Designing a minibinder for a Flavobacteriales NTF2 family protein

The target is a nuclear transport factor 2 (NTF2) family protein from Flavobacteriales, possibly a single domain of it.

Target sequence: MKFKVLLLVGASIIFSCQKKSDNSKTEEIARKYFEVYSARADYNQMKSFYNDSVLYENVIQNTSLNKYESGYVLNTLFAFNDKDLAYENNQMFTVDEYISNDSMVVVNGHFNTYSYNGFQFSPMKFTTYLYFDENYKIKKQVDWFNYPIGDLIELYDLEQSKNIDVEK

The starting minibinder, 79 residues long: MSDREFDVILNVPFGGGLEALKVRQAAEKLKTMEDPDERRALVENLYRKMKAADNEPSMDAVELLAEKHGVEVDFDAID

Modelled complex:
């Protein structure tokens, strides 16, 4: 009786492990995506993950963009040249989990502690949805950023003290 | 808090928020500008600024801005 029960449990574990491979392609790409993005060093490699007609949505900003507006946002997301911004250990993200199927990945993580203009800010949790086309290029991306309210207030006060003039 | 300030604040973690704001401001100005020479100058000046800063992503955003608004610019001629 005990021997037969052990065999059944063992078979179930083996079966569950072997189903992993169906999701590995999209998850592999998403891992590389966040590795490259987190290093904040290679705009052209970041562009290479996307198809030409990618749609972008930022849920907190309540935006859903056509091709042109997605291009504006995605290009500025990868403008890794703000000298007033620095991430701890030069790593923008820590990813907590990937949840994937053959055509999409949901990624949960946080922005690491960062400094801006000499002030330090908290990690910010995020969720990102990456939807892939048949060539495994991102055709749609949805971002949820959980901005800490206290940090938004501090950033507002900091930007007011700088008297930022975007017309310059 | 103005919409401009809010957009800057939300984009701080990414490092590109000010440039995105400049492109959006140019897009708003272009909606009411009628003179083709002024429209072209706006786009060219913005591109020249981004190029001087070696900001390749923002240069790409300005090219998309020109395309969306039908502004004819010879970007290869901009130093």
């Amino acid at each position: 009786m005990k021997f037969k029960v052990l065999l059944l449990v063992g078979a179930s574990i083996i079966f569950s492990c072997q189903k992993k491979s169906d999701n590995s392609k999209t998850e592999e790409i998403a891992r590389k995506y966040f590795e490259v993005y987190s290093a904040r060093a290679d705009y052209n490699q970041m562009k290479s993950f996307y198809n030409d007609s990618v749609l972008y949505e930022n849920v907190i900003q309540n935006t859903s963009l056509n091709k042109y507006e997605s291009g504006y946002v995605l290009n500025t997301l990868f403008a890794f040249n703000d000298k007033d911004l620095a991430y701890e250990n030069n790593q923008m993200f820590t990813v907590d989990e990937y949840i994937s199927n053959d055509s999409m990945v949901v990624v949960n993580g946080h922005f690491n502690t960062y400094s801006y203009n000499g002030f330090q800010f908290s990690p910010m949790k995020f969720t990102t949805y990456l939807y892939f086309d048949e060539n495994y290029k991102i055709k749609k991306q949805v971002d949820w950023f959980n901005y800490p309210i206290g940090d938004l207030i501090e950033l507002y006060d900091l930007e007011q003290s700088k008297n930022i003039d975007v017309e310059k | 808090m103005s919409d401009r300030e809010f957009d800057v604040i939300l984009n701080v973690p990414f490092g590109g928020g000010l440039e995105a704001l400049k492109v959006r401001q140019a897009a708003e100005k272009l909606k009411t500008m009628e003179d083709p020479d002024e429209r072209r100058a706006l786009v060219e000046n913005l591109y020249r600024k981004m190029k001087a800063a070696d900001n390749e992503p923002s240069m790409d955003a300005v090219e998309l801005l020109a395309e969306k608004h039908g502004v004819e610019v010879d970007f290869d001629a901009i130093d």

The site is rich in aromatic side chains. Binder helix 1 lies against target residues including Phe111, Phe145, Tyr147 and Tyr156, while helices 2 and 4 meet a helical surface around target Tyr43, Tyr72, Asn75 and Thr76. Every structure and binding outcome here is computed rather than measured. Each candidate makes one or more swaps in the baseline, the best design so far.

1. What does p.Leu18Phe do in binder helix 2, where the leucine rests against target Val166? Prediction: The candidate ranks worse, and the starting design remains the baseline. No reliable pose emerges, so contacts cannot explain the result. A rigid ring may fit here less readily than leucine.

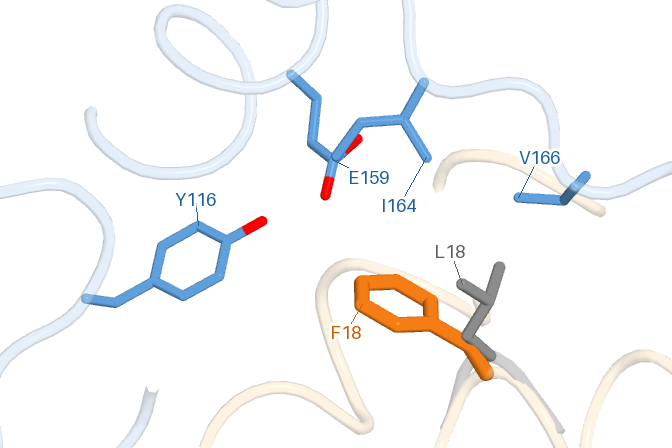
The p.Leu18Phe swap, with the old side chain gray, the new one orange, and target Tyr116, Glu159, Ile164 and Val166 blue. Dashes in these pictures mark polar contacts in a single prediction; the text counts only contacts that most of the models share.

2. How does p.Met1Phe fare together with p.Ala20Leu? Binder Met1, in the terminal loop, touches target Tyr156, and Ala20 in helix 2 touches target Thr76. Prediction: The pair far outperforms the baseline in silico, and both swaps are carried forward. Phe1 still meets Tyr156, while Leu20 spans target Tyr72, Val73 and Thr76. Binder Asn11 gains a hydrogen bond to Thr76, and binder Arg24 and Glu67 form salt bridges with target Glu69 and Lys67, respectively. Leucine plausibly covers a nonpolar patch beyond alanine's reach, but neither swap can take the credit alone.

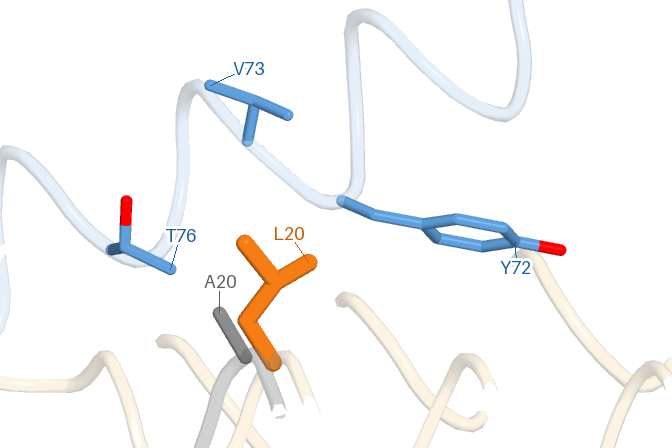
The p.Ala20Leu swap beside target Tyr72, Val73 and Thr76.

3. What follows from combining p.Asp7Glu and p.Asp54Asn? Binder Asp7 in helix 1 grazes target Gln61, and loop residue Asp54 has a backbone hydrogen bond with target Asn81. Prediction: This candidate ranks far worse and is set aside. Glu7 has no lasting target contact and Asn54 only brushes Asn81, although binder Lys68 gains a salt bridge with target Glu69. Lengthening one acid and neutralizing another may disturb local geometry, but this comparison cannot separate their effects.

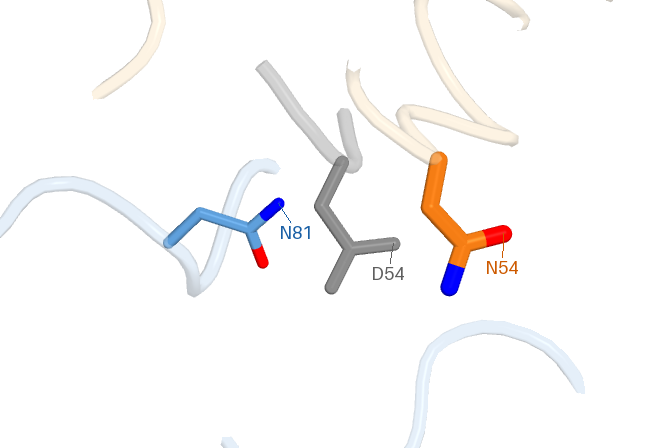
The p.Asp54Asn swap beside target Asn81.

4. What happens with p.Pro57Lys in binder helix 4? The proline nestles against target Tyr43, Asn75 and Phe78, with a backbone hydrogen bond to Asn75. Prediction: Lysine underperforms heavily in silico, so proline stays. The binder cannot be placed with confidence. A compact nonpolar ring probably suits these aromatic neighbors better than a long, charged chain.

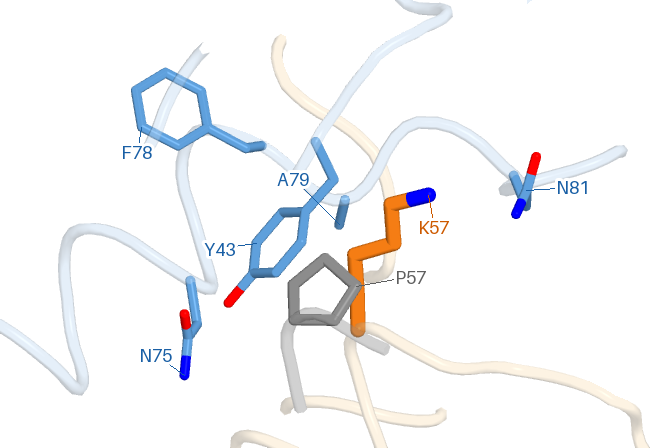
The p.Pro57Lys swap among target Tyr43, Asn75, Phe78, Ala79 and Asn81.

5. How do p.Arg24His and p.Pro57His perform together? Binder Arg24 in helix 2 pairs with target Glu69, while Pro57 sits against target Tyr43, Asn75 and Phe78. Prediction: The baseline holds, as the pair ranks far worse and yields no dependable pose. Histidine, shorter than arginine and mostly neutral, could forfeit the salt bridge, and it could also crowd proline's niche. Either swap may be responsible.

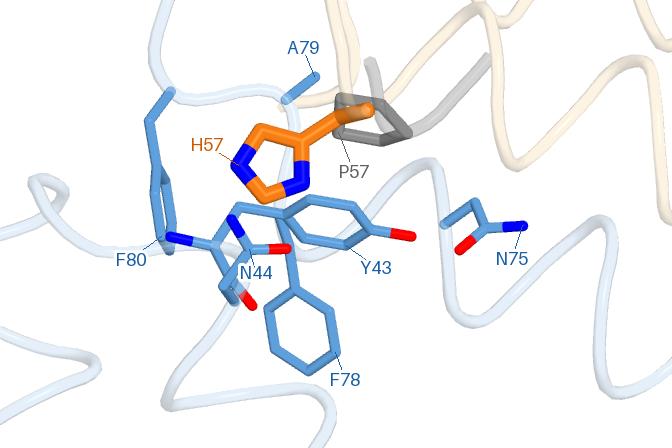
The p.Pro57His swap, overlaid on the earlier design's pose, near target Tyr43, Asn75 and Phe78.

6. What does p.Asp7Glu do alone, at the helix 1 position that skims target Gln61? Prediction: It underperforms in silico and is dropped. Glu7 also just skims Gln61, while binder Ala61 loses its packing against target Tyr72. The local contacts offer no clear cause. The larger setback in candidate 3 suggests that p.Asp54Asn adds a cost in that pairing.

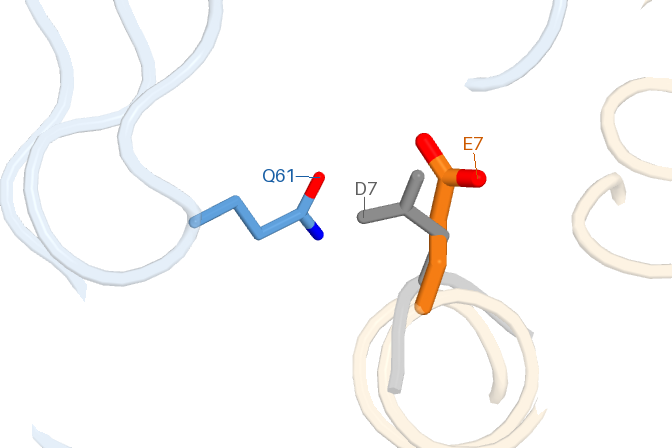
The p.Asp7Glu swap next to target Gln61.

7. What is the effect of p.Phe14Leu in binder helix 1? The ring sits among target Leu77, Met92, Phe111 and Phe145, and the residue has a backbone hydrogen bond with target Arg40. Prediction: Leucine ranks far worse, and phenylalanine is retained. Leu14 loses Met92 and the Arg40 bond but keeps its other partners. Binder Asn11 switches its hydrogen bond from target Thr76 to Gln61, binder Asp54 and Pro57 lose their backbone bonds to the target, and Pro57 picks up target Ala79. The smaller side chain likely underfills the hydrophobic pocket and lets the binder shift.

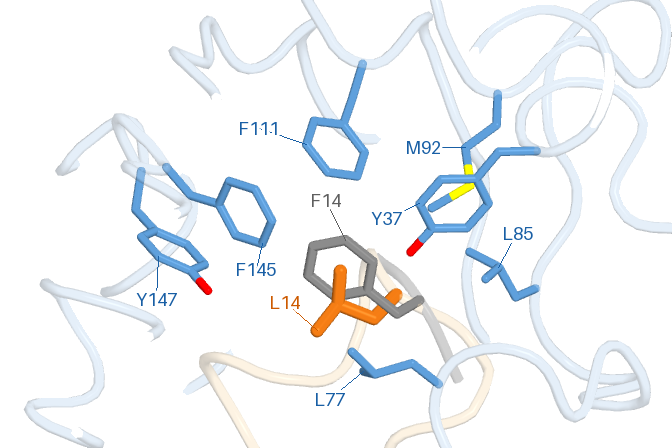
The p.Phe14Leu swap amid target residues including Leu77, Met92, Phe111 and Phe145.

8. How does helix 1 respond to p.Leu10Val? Binder Leu10 lies against target Gln61 and Tyr147, with a backbone hydrogen bond to the latter. Prediction: The candidate underperforms in silico by a wide margin and is discarded. Val10 keeps all those contacts, so they leave the outcome unexplained. Elsewhere, binder Ile9 gains target Leu152, while binder Asn11 and Asp54 lose their hydrogen bonds to the target. Valine is shorter and branches near the backbone, which may make it less suited to this helix.

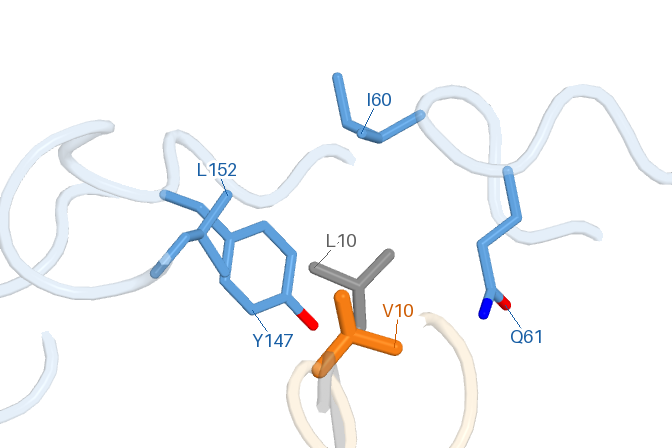
The p.Leu10Val swap with target Ile60, Gln61, Tyr147 and Leu152.

9. What comes of p.Phe1Leu, where the binder's first residue leans on target Tyr156? Prediction: It ranks far worse, leaving Phe1 in place. There is no trustworthy pose to inspect. Leucine may suit Tyr156 less well than a flat ring or a flexible methionine, though that is conjecture.

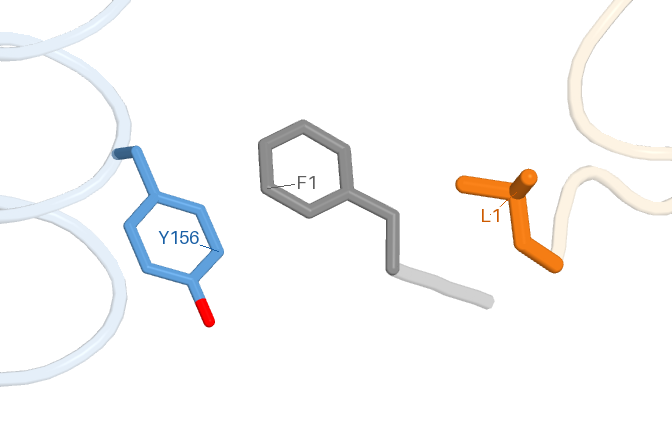
The p.Phe1Leu swap, superimposed on the earlier design's pose, beside target Tyr156.

10. How does p.Val23Gly fare in binder helix 2, where the valine contacts target Tyr72? Prediction: Glycine sharply underperforms in silico and is not kept. Gly23 makes no consistent target contact. Binder Pro13 also loses target Met124, and the hydrogen bonds from binder Asn11 and Pro57 disappear. Removing the side chain probably both uncovers part of Tyr72 and loosens the helix.

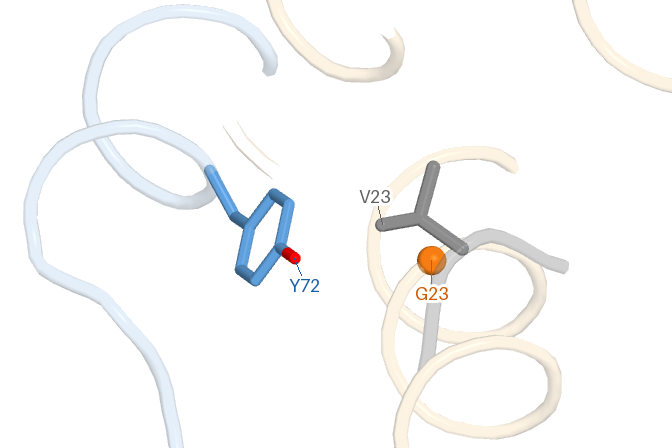
The p.Val23Gly swap facing target Tyr72.

11. What does p.Gly16Gln do in a binder loop that lightly touches target Thr76, Ala79 and Asp82? Prediction: The candidate ranks far worse, so glycine remains. The placement of the binder is uncertain. The loop may need backbone angles that favor glycine, or there may be too little room for glutamine.

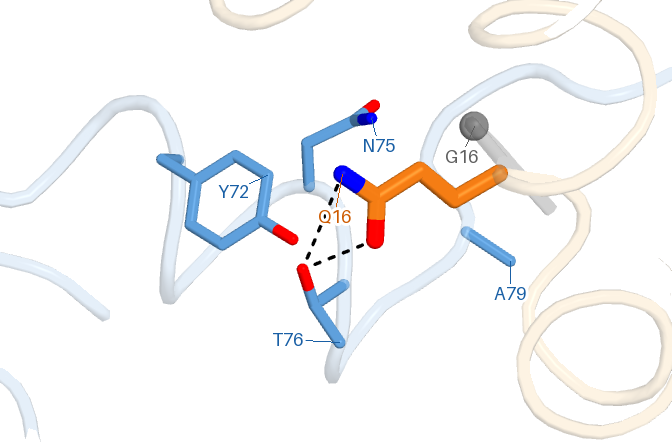
The p.Gly16Gln swap near target Tyr72, Asn75, Thr76 and Ala79.

12. What about p.Leu65Arg in binder helix 4, where the leucine presses on target Tyr72? Prediction: Arginine underperforms severely in silico, and the baseline is unchanged. No convincing pose results. Although target Glu69 is nearby, putting a charge in place of nonpolar packing may cost more than a salt bridge could return.

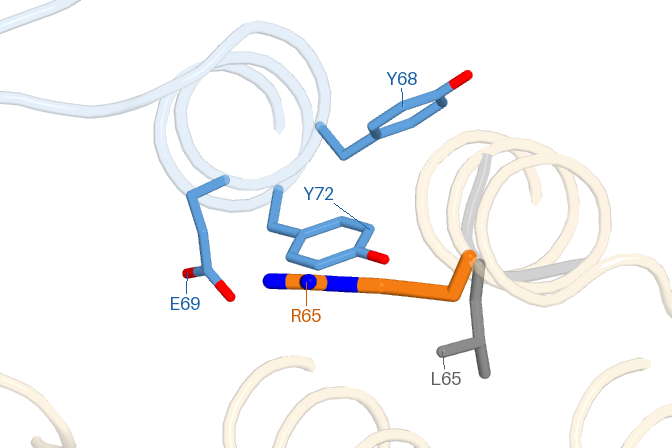
The p.Leu65Arg swap, overlaid on the earlier design's pose, with target Tyr68, Glu69 and Tyr72.

13. How do p.Glu5Lys and p.Leu20Tyr act in combination? Binder Glu5 in helix 1 just reaches target Gln160, and Leu20 covers target Tyr72, Val73 and Thr76. Prediction: Together they rank far worse, and neither is adopted. Lys5 contacts target Tyr156 and hydrogen-bonds to Gln160, while Tyr20 keeps leucine's partners. Binder Gly16 gains a backbone bond with target Asp82, and binder Lys68 replaces Arg24 as the partner of target Glu69. Binder Phe1 loses Tyr156, and Asn11 loses its bond to Thr76. Lysine may displace Phe1, or tyrosine may be too bulky, but the two effects cannot be told apart.

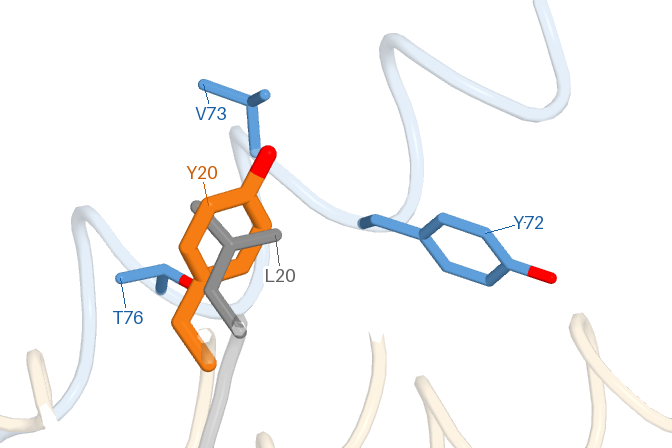
The p.Leu20Tyr swap against target Tyr72, Val73 and Thr76.

14. What is the result of p.Ala61Ser in binder helix 4, where the alanine touches target Tyr72 and Asn75? Prediction: This candidate ranks far better and becomes the baseline. Ser61 stays against Tyr72 and forms a hydrogen bond with Asn75. Binder Asn11 now packs against target Thr76 instead of hydrogen-bonding to it, and binder Asp54 loses its bond to target Asn81, so neither bond appears essential. The likely gain is a hydroxyl that satisfies a polar neighbor while adding little bulk.

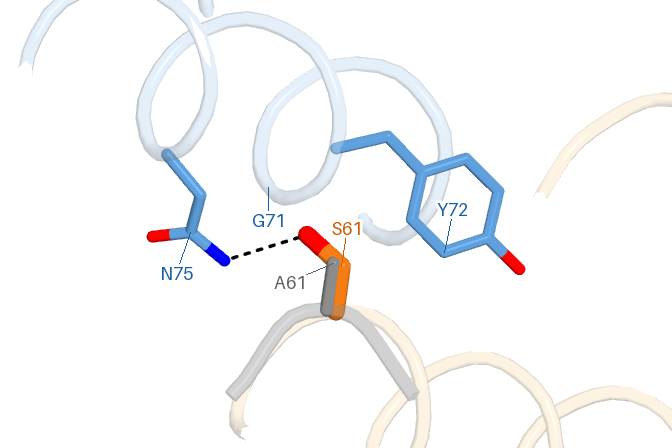
The p.Ala61Ser swap beside target Gly71, Tyr72 and Asn75.

15. What happens when p.Pro57Ala accompanies p.Ser61Val in helix 4? Binder Pro57 meets target Tyr43, Asn75 and Phe78, while Ser61 touches target Tyr72 and bonds to Asn75. Prediction: The pair greatly underperforms in silico and is rejected, with no reliable pose. Alanine may underfill proline's niche, and valine lacks serine's hydroxyl, but the share of each is unknown.

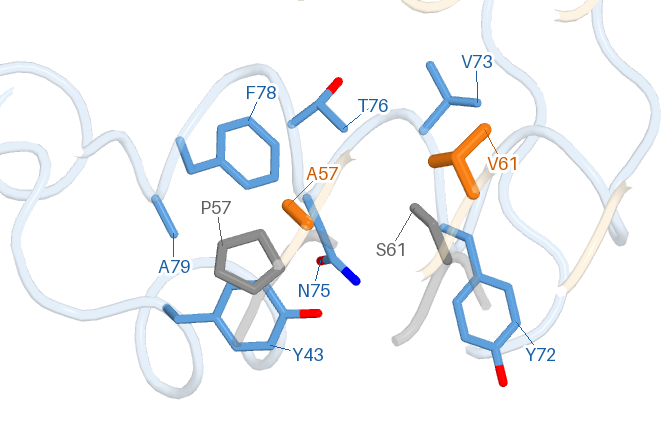
The p.Pro57Ala and p.Ser61Val swaps with target residues including Tyr43, Tyr72, Asn75 and Phe78.

The best design overall is candidate 14, carrying p.Met1Phe, p.Ala20Leu and p.Ala61Ser. It ranks far better than the start, and its interface is predicted with confidence.

Final sequence: FSDREFDVILNVPFGGGLELLKVRQAAEKLKTMEDPDERRALVENLYRKMKAADNEPSMDSVELLAEKHGVEVDFDAID

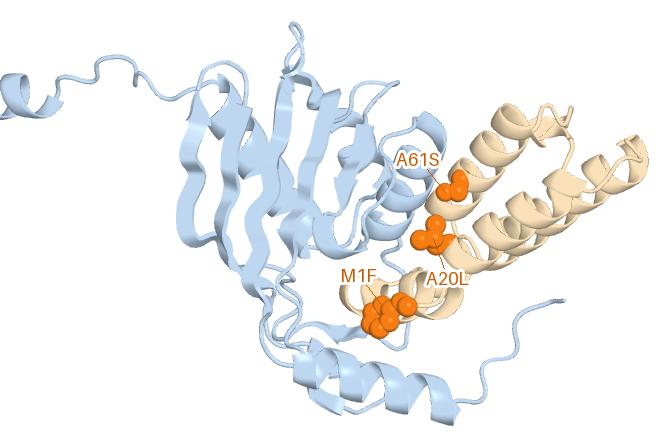
The final complex, with the target pale blue, the binder pale orange, and side chains that differ from the start as orange spheres.

What does this target want from a binder? Along binder helix 1, the predictions favor a large aromatic residue at position 14 for the pocket around target Phe111 and Phe145, and leucine over valine at 10. Around target Tyr72, they favor nonpolar side chains at binder positions 23 and 65. Leu20 joins that cluster, though its benefit is seen only alongside Phe1, which ranks above leucine yet is absent from the final interface. Beside target Asn75, they favor compact binder residues: proline at 57 and a hydrogen-bonding serine at 61.

Binder Ile9, Val12 and Pro13 add modelled packing, and Arg24, Asp60 and Glu67 pair with target Glu69, Lys47 and Lys67, though none is tested alone. The predictions argue against long positive side chains at binder positions 57 and 65, shrinking 14 or 23, and enlarging Asp7, Gly16 or Leu18.